Client: The target is a PepSY domain-containing protein from Naasia: MIQLGTRWAYGATPPSRLTEDVVGIIRDVEVLALEEGGEGDADPRESMWTLTWLEGRPHATLEFITSTGVQYTVTVNSVTGAAEVLVTDDQAESDGWDD

The starting nanobody is: DVQLVESGGGLVQAGGSLRVSCAASGRTIDDFVVGWFRQAPGKEREFVAAIVGSSGIAYYADSVKGRFTISRDSAKNTVYLQMNSLKPEDTAVYYCAAQDESKGRGPLRREKVDYWGQGTQVTVSS

Structure prediction before any mutation:
Amino acid sequence: MIQLGTRWAYGATPPSRLTEDVVGIIRDVEVLALEEGGEGDADPRESMWTLTWLEGRPHATLEFITSTGVQYTVTVNSVTGAAEVLVTDDQAESDGWDD
Amino acid sequence: DVQLVESGGGLVQAGGSLRVSCAASGRTIDDFVVGWFRQAPGKEREFVAAIVGSSGIAYYADSVKGRFTISRDSAKNTVYLQMNSLKPEDTAVYYCAAQDESKGRGPLRREKVDYWGQGTQVTVSS
Repeated sequence: MIQLGTRWAYGATPPSRLTEDVVGIIRDVEVLALEEGGEGDADPRESMWTLTWLEGRPHATLEFITSTGVQYTVTVNSVTGAAEVLVTDDQAESDGWDD
Repeated sequence: DVQLVESGGGLVQAGGSLRVSCAASGRTIDDFVVGWFRQAPGKEREFVAAIVGSSGIAYYADSVKGRFTISRDSAKNTVYLQMNSLKPEDTAVYYCAAQDESKGRGPLRREKVDYWGQGTQVTVSS
């Protein structure tokens, strides 16, 4: 698979191909994940990042589902090039129900 | 004592663009995660995008990535959502939402939002 990613541990130095802006956001996401924690007090510090490339743009996903039910992917905006975070939450909640 | 007023909604053709605004009063948006939820007829209110007032970090739902851009203007105390390449499935009432950063700087959660706007209708015709 040409798109097989690079993986590194939470807190470790991200791949050198990533810009300083993207690395900064990765560090911010690590702080957010630690503050939020996971289901059942899961600890994000034991999680891995996976980096893939799509059309020359990085997609760094933390392999961790937060207690708020989301997963974070750090990428760049296809128009501006600015670093940003994609939030994956396919479970649109009905009123009063959470997973 | 924070008030959020949306504007900029309307009718637009598929493939078109629209910019909605959320003007805040009472406190600076620099203290909040501010963003947008949307609610289509018969559906639950879903997260669209948010920006952290203190840092400018932006979050996007996967369904809008590459098409929508959130931004802020601290001098005008206003958050913008630029919506490009609009699709009929983007049709919804768009609600501005703000959460005090002391409650976390992650993407907005419906249950943790401190302030809601009244909503602005966006309709995308095919």

Consultant: All structures and substitution effects here are computed predictions, not measurements.

Client: Numbering each chain sequentially, what does valine in place of the binder's Tyr59 do?

Consultant: It is predicted to destabilize the complex. Tyr59, in CDR2, rests against the target's Leu32, Val85 and Val87. Valine leaves no reliable pose, perhaps because it cannot span that hydrophobic patch. The starting design stays.

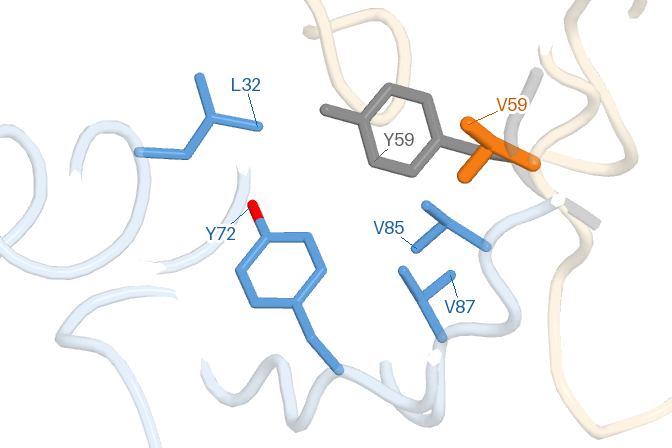
Valine in place of Tyr59 near target Leu32, Val85 and Val87, with the old side chain gray, the new one orange and target residues blue. Here and below, any dashes link polar atoms that lie close in one sampled model; the description keeps to bonds found in a majority of the models.

Client: What about threonine in place of Tyr59, with lysine in place of Gly106?

Consultant: Predicted binding is much weaker, and the binder's placement becomes uncertain. Threonine lacks the ring's broad surface, while lysine adds bulk in CDR3 where glycine grazes the target's Leu32 and Glu36. Either could be responsible.

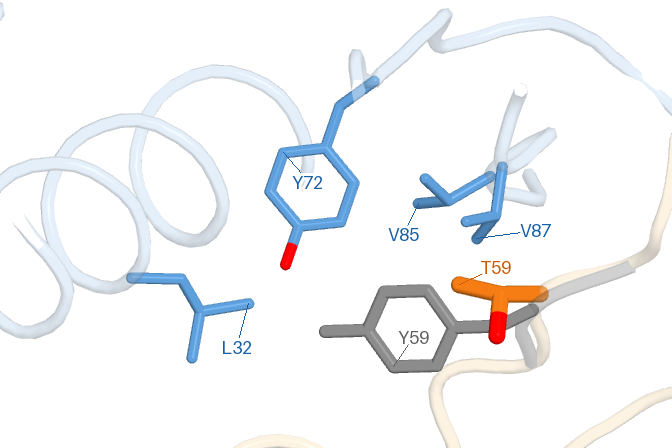
Threonine in place of Tyr59, overlaid on the earlier pose, near target Leu32, Val85 and Val87.

Client: And isoleucine in place of Gly106, with tyrosine in place of Pro107?

Consultant: The pair is predicted to be strongly deleterious. Pro107 lies against the target's Tyr72 and Val87. Two larger neighbors may crowd this spot, but no dependable pose emerges to confirm that.

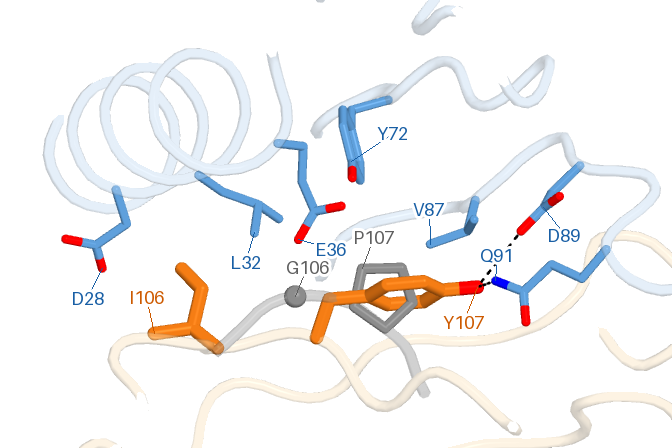
Isoleucine in place of Gly106 and tyrosine in place of Pro107, near target Leu32, Glu36, Tyr72 and Val87.

Client: Next is tyrosine in place of Gly104, with lysine in place of Arg105.

Consultant: These are predicted to stabilize the complex, and both are kept. Gly104 has no lasting contact, whereas tyrosine meets Leu32 and hydrogen-bonds to Glu36 on a target helix. Lys105 gives up arginine's faint touch on Leu32. The tyrosine is the likelier contributor, though this round cannot separate them.

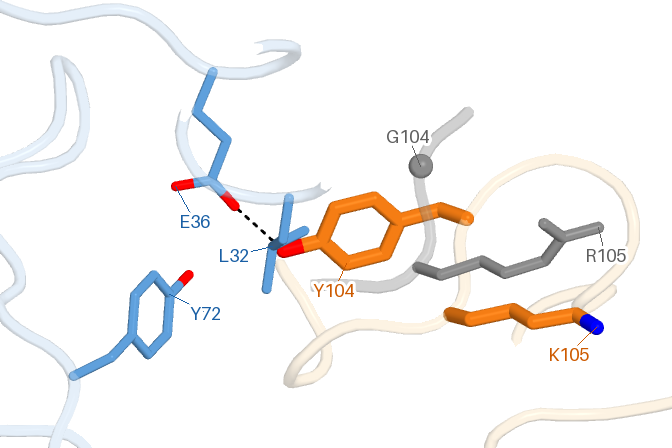
Tyrosine in place of Gly104 and lysine in place of Arg105, near target Leu32 and Glu36.

Client: How about threonine in place of Ile57, with glycine in place of Ala58?

Consultant: Predicted binding is stronger, so both join the best design so far. The contacts don't explain why: binder position 57 still touches the target's Ile25, and position 58 keeps its backbone hydrogen bond to Val85 on a target strand.

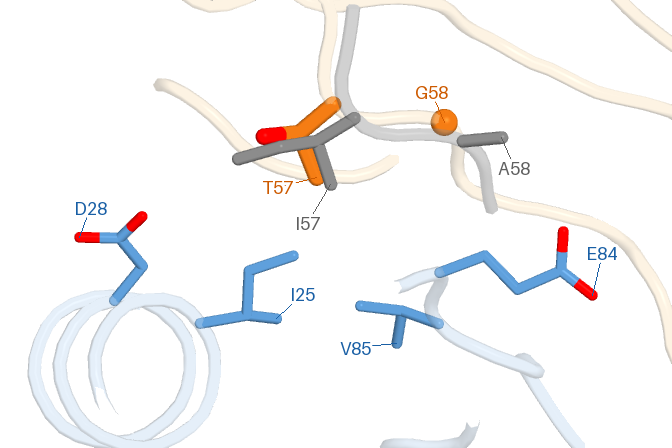
Threonine in place of Ile57 and glycine in place of Ala58, near target Ile25 and Val85.

Client: Then leucine in place of Gly58, with aspartate in place of Tyr59?

Consultant: They are predicted to destabilize the complex greatly, leaving no trustworthy pose. Leucine may crowd the backbone pairing with the target's Val85, and aspartate would bring a charge to the hydrophobic patch.

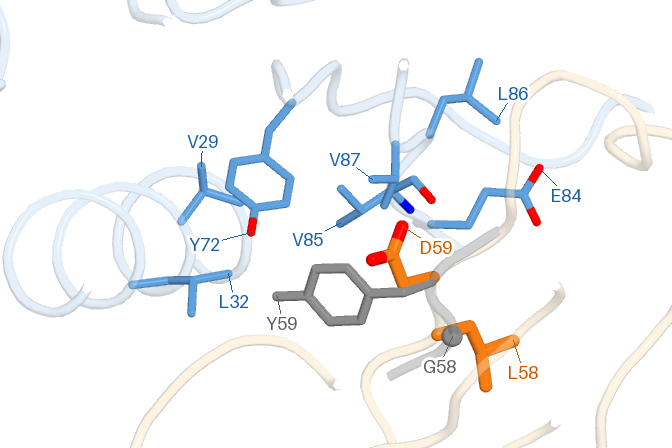
Leucine in place of Gly58 and aspartate in place of Tyr59, overlaid on the earlier pose, near target Leu32, Val85 and Val87.

Client: What happens with lysine in place of Tyr59 alone?

Consultant: Predicted binding is far weaker, with no settled pose. Lysine is long, but flexible and charged, so reach alone seems insufficient to cover the target's Leu32, Val85 and Val87.

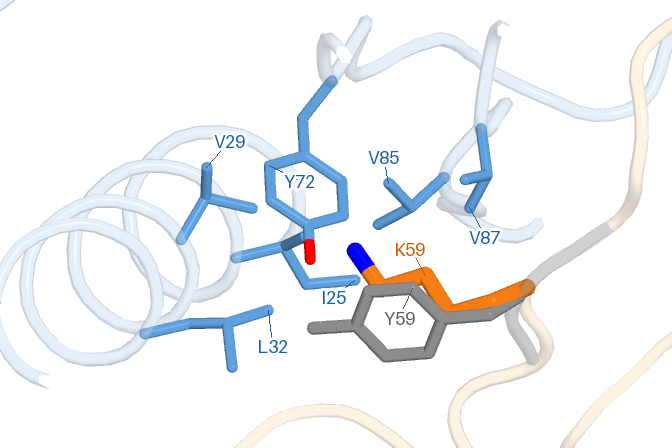
Lysine in place of Tyr59, overlaid on the earlier pose, near target Leu32, Val85 and Val87.

Client: And tryptophan in place of Gly58, with tyrosine in place of Arg109?

Consultant: This round is predicted to be highly deleterious. Gly58 pairs with the target strand, and Arg109 in CDR3 contacts the target's Glu36 and Thr68. Tryptophan may obstruct that pairing, but without a reliable pose the cause stays open.

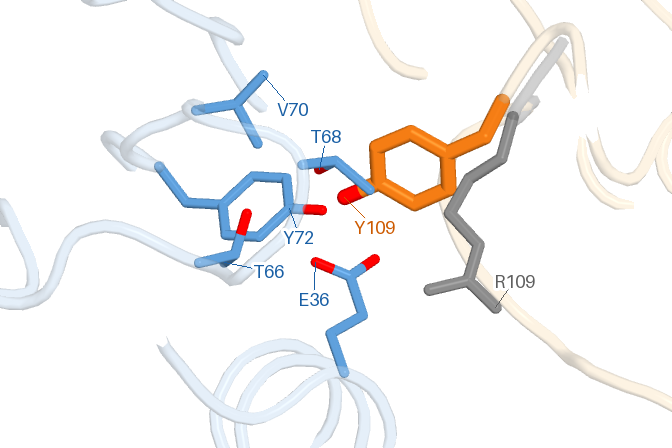
Tyrosine in place of Arg109, overlaid on the earlier pose, near target Glu36 and Thr68.

Client: What of phenylalanine in place of Thr57, with valine in place of Gly58?

Consultant: A large destabilization is predicted, and the pose is uncertain. Both add bulk, beside the target's Ile25 and Val85 respectively. Position 58 may have little room, although its larger residues all arrive with another substitution.

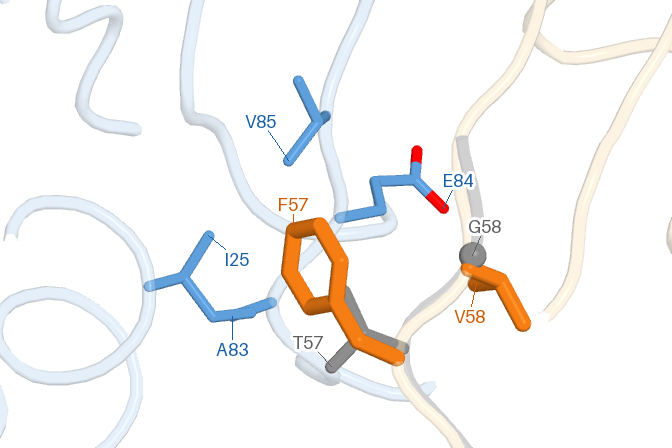
Phenylalanine in place of Thr57 and valine in place of Gly58, overlaid on the earlier pose, near target Ile25 and Val85.

Client: Suppose we have alanine in place of Thr57 and serine in place of Gly106.

Consultant: Predicted binding is much weaker. Alanine still touches the target's Ile25, and serine skims Leu32 as glycine does. However, the binder shifts, losing Tyr104's hydrogen bond to the target's Glu36 and Pro107's contact with Val87. Even small substitutions can apparently disturb contacts elsewhere.

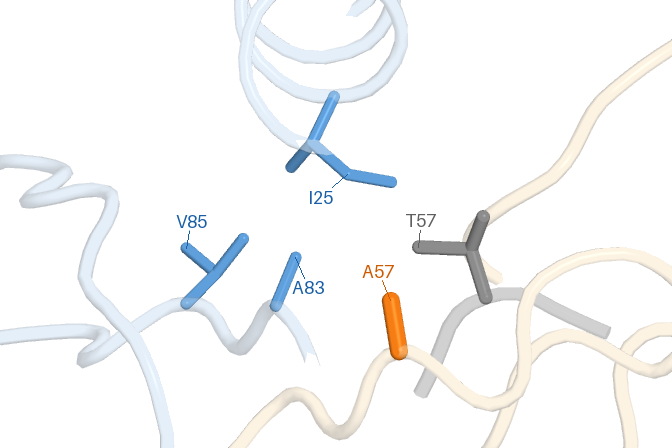
Alanine in place of Thr57, near target Ile25 and Val85.

Client: How do phenylalanine in place of Pro107 and histidine in place of Arg109 fare?

Consultant: They are predicted to be beneficial, and both carry forward. Phe107 keeps proline's contacts with the target's Tyr72 and Val87, adds Leu32, and hydrogen-bonds through its backbone to Glu36. His109 retains Thr68 but not Glu36.

The pose shifts too. The binder's Lys105 now meets the target's Glu35, while Tyr104 loses its packing and hydrogen bond, and Asp62 its backbone bond to the target's Val87. Fuller coverage of the hydrophobic patch plausibly outweighs those losses.

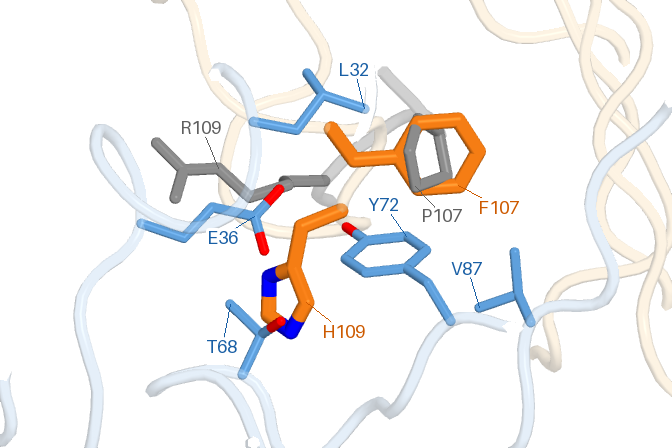
Phenylalanine in place of Pro107 and histidine in place of Arg109, near target Leu32, Glu36, Thr68, Tyr72 and Val87.

Client: What does glycine in place of Ser55 do?

Consultant: It is predicted to stabilize the complex and is retained. This CDR2 serine only brushes the target's Asp28, and glycine makes no consistent contact. Backbone freedom might help, but the contacts offer no explanation.

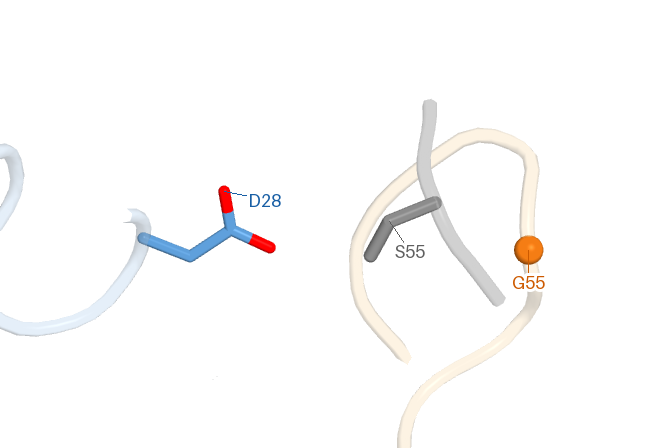
Glycine in place of Ser55, near target Asp28.

Client: And glutamine in place of Phe107?

Consultant: Predicted binding weakens sharply, with no dependable pose. A polar amide is probably a poor stand-in for a ring lying against the target's Leu32, Tyr72 and Val87.

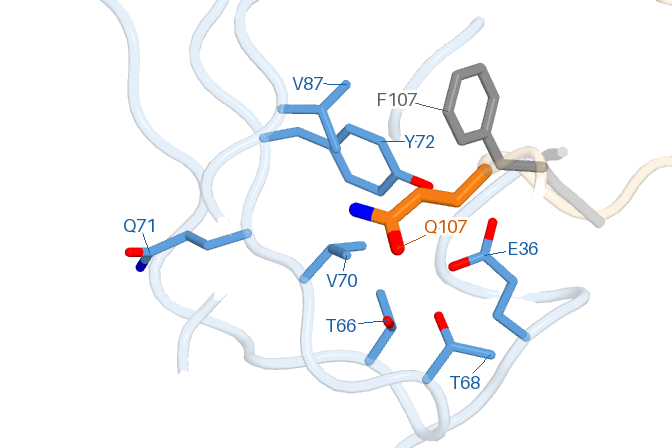
Glutamine in place of Phe107, overlaid on the earlier pose, near target Glu36, Tyr72 and Val87.

Client: What about isoleucine in place of Thr57, with arginine in place of Lys105?

Consultant: Restoring these starting residues is predicted to be neutral, so the best design so far stands. The target's Ile25 and Glu35 remain in contact. Isoleucine shares threonine's branching next to the backbone, and arginine shares lysine's positive charge.

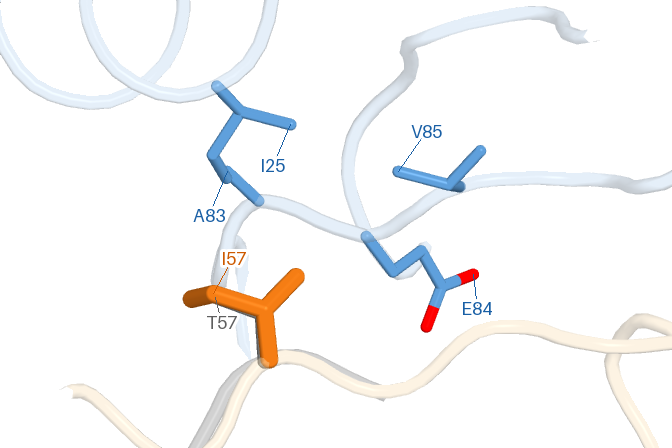
Isoleucine in place of Thr57, near target Ile25 and Val85.

Client: Then asparagine in place of Lys105, with histidine in place of Gly106?

Consultant: The combination is predicted to be very deleterious. Both residues contact the target's Glu35, and asparagine even hydrogen-bonds to it, so the contacts don't account for the result. Losing a positive charge near an acidic helix, or glycine's flexibility, may matter more.

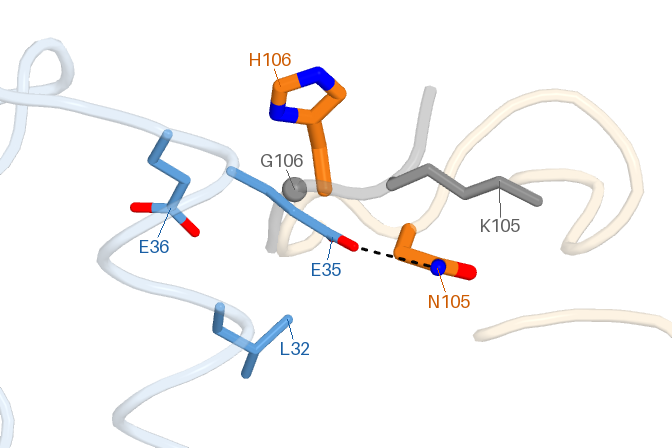
Asparagine in place of Lys105 and histidine in place of Gly106, near target Leu32, Glu35 and Glu36.

Client: And isoleucine in place of Tyr59, with asparagine in place of Lys105?

Consultant: Predicted binding is far weaker, and no clear pose remains. Tyr59 by now touches the target's Tyr72 as well as Leu32, Val85 and Val87. Isoleucine is hydrophobic but probably covers too little, and losing lysine beside the target's Glu35 may also contribute.

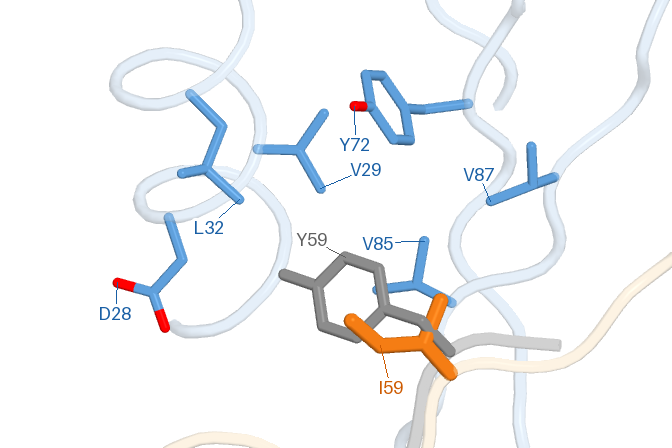
Isoleucine in place of Tyr59, near target Leu32, Tyr72, Val85 and Val87.

Client: How about glycine in place of Tyr104, with arginine in place of His109?

Consultant: These reversions are predicted to destabilize the complex. Only tyrosine's light touch on the target's Glu36 disappears, while arginine meets Thr68 as histidine does. At least one of the replaced residues seems more useful than its contacts suggest.

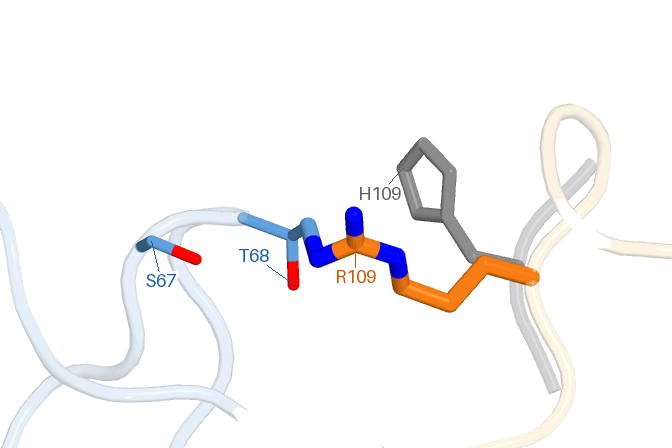
Arginine in place of His109, near target Ser67 and Thr68.

Client: What follows from leucine in place of Thr57, with arginine in place of Lys105?

Consultant: Much weaker binding is predicted, although contacts with the target's Ile25 and Glu35 persist. The same arginine is tolerated alongside Ile57, which points to leucine. It branches farther from the backbone than isoleucine or threonine, so shape probably matters here.

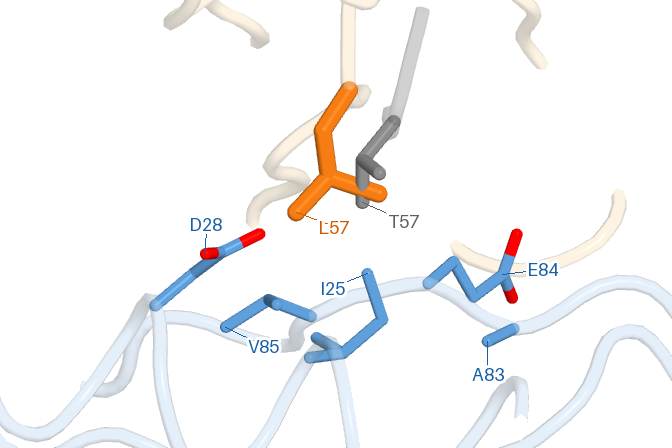
Leucine in place of Thr57, near target Ile25, Asp28 and Val85.

Client: And tryptophan in place of both Tyr104 and Phe107?

Consultant: That is predicted to destabilize the complex severely. Neither tryptophan holds a stable contact, so Phe107's packing and backbone bond to the target's Glu36 are gone, along with Tyr104's faint contact. The larger rings may not fit.

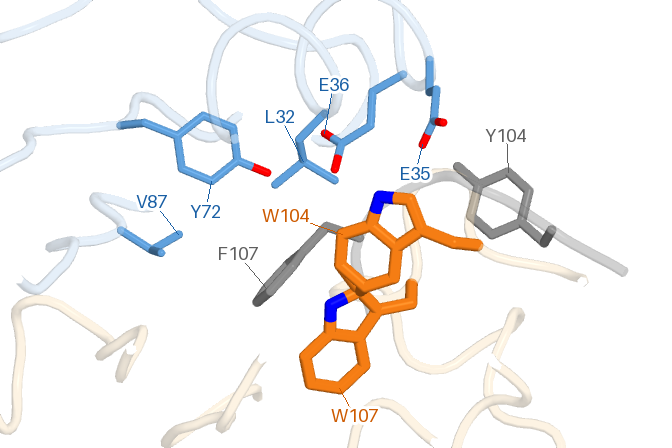
Tryptophan in place of Tyr104 and Phe107, near target Leu32, Glu36, Tyr72 and Val87.

Client: Which design is best overall?

Consultant: The one carrying Gly55, Thr57, Gly58, Tyr104, Lys105, Phe107 and His109. Its modelled interface is confident, and predicted binding is far stronger than at the start. Its sequence is: DVQLVESGGGLVQAGGSLRVSCAASGRTIDDFVVGWFRQAPGKEREFVAAIVGSGGTGYYADSVKGRFTISRDSAKNTVYLQMNSLKPEDTAVYYCAAQDESKYKGFLHREKVDYWGQGTQVTVSS

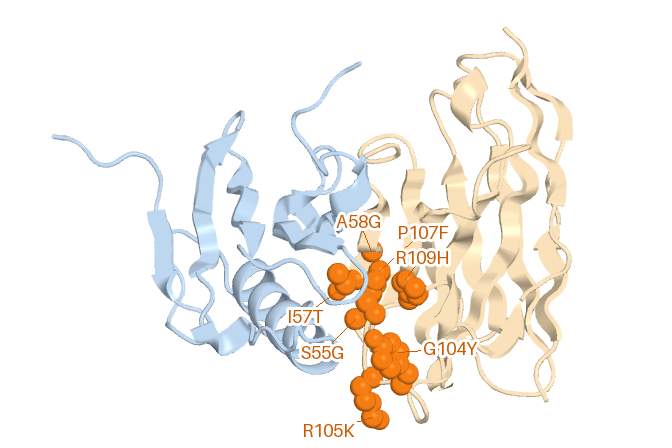
The final complex, with the target pale blue, the binder pale orange and side chains that differ from the start as orange spheres.

Client: What does this target want from a binder?

Consultant: The predictions favor two rings, the binder's Tyr59 and Phe107, over the target's hydrophobic patch of Leu32, Tyr72 and Val87, with Tyr59 also covering Val85. Beside them, binder Gly58 and Tyr60 pair through their backbones with the target strand at Val85 and Val87, supported by framework Phe47 and Lys65.

Around that core, they favor threonine or isoleucine at binder position 57 against the target's Ile25, a positive residue at 105 by Glu35, and glycine at 55 and 106. Tyr104 and His109 are worth keeping together.

They disfavor smaller or charged residues at 59, leucine at 57 and glutamine at 107. Bulk at 58, any replacement at 106, and tyrosine or tryptophan at 107 also look unfavorable, though that evidence comes only from paired substitutions.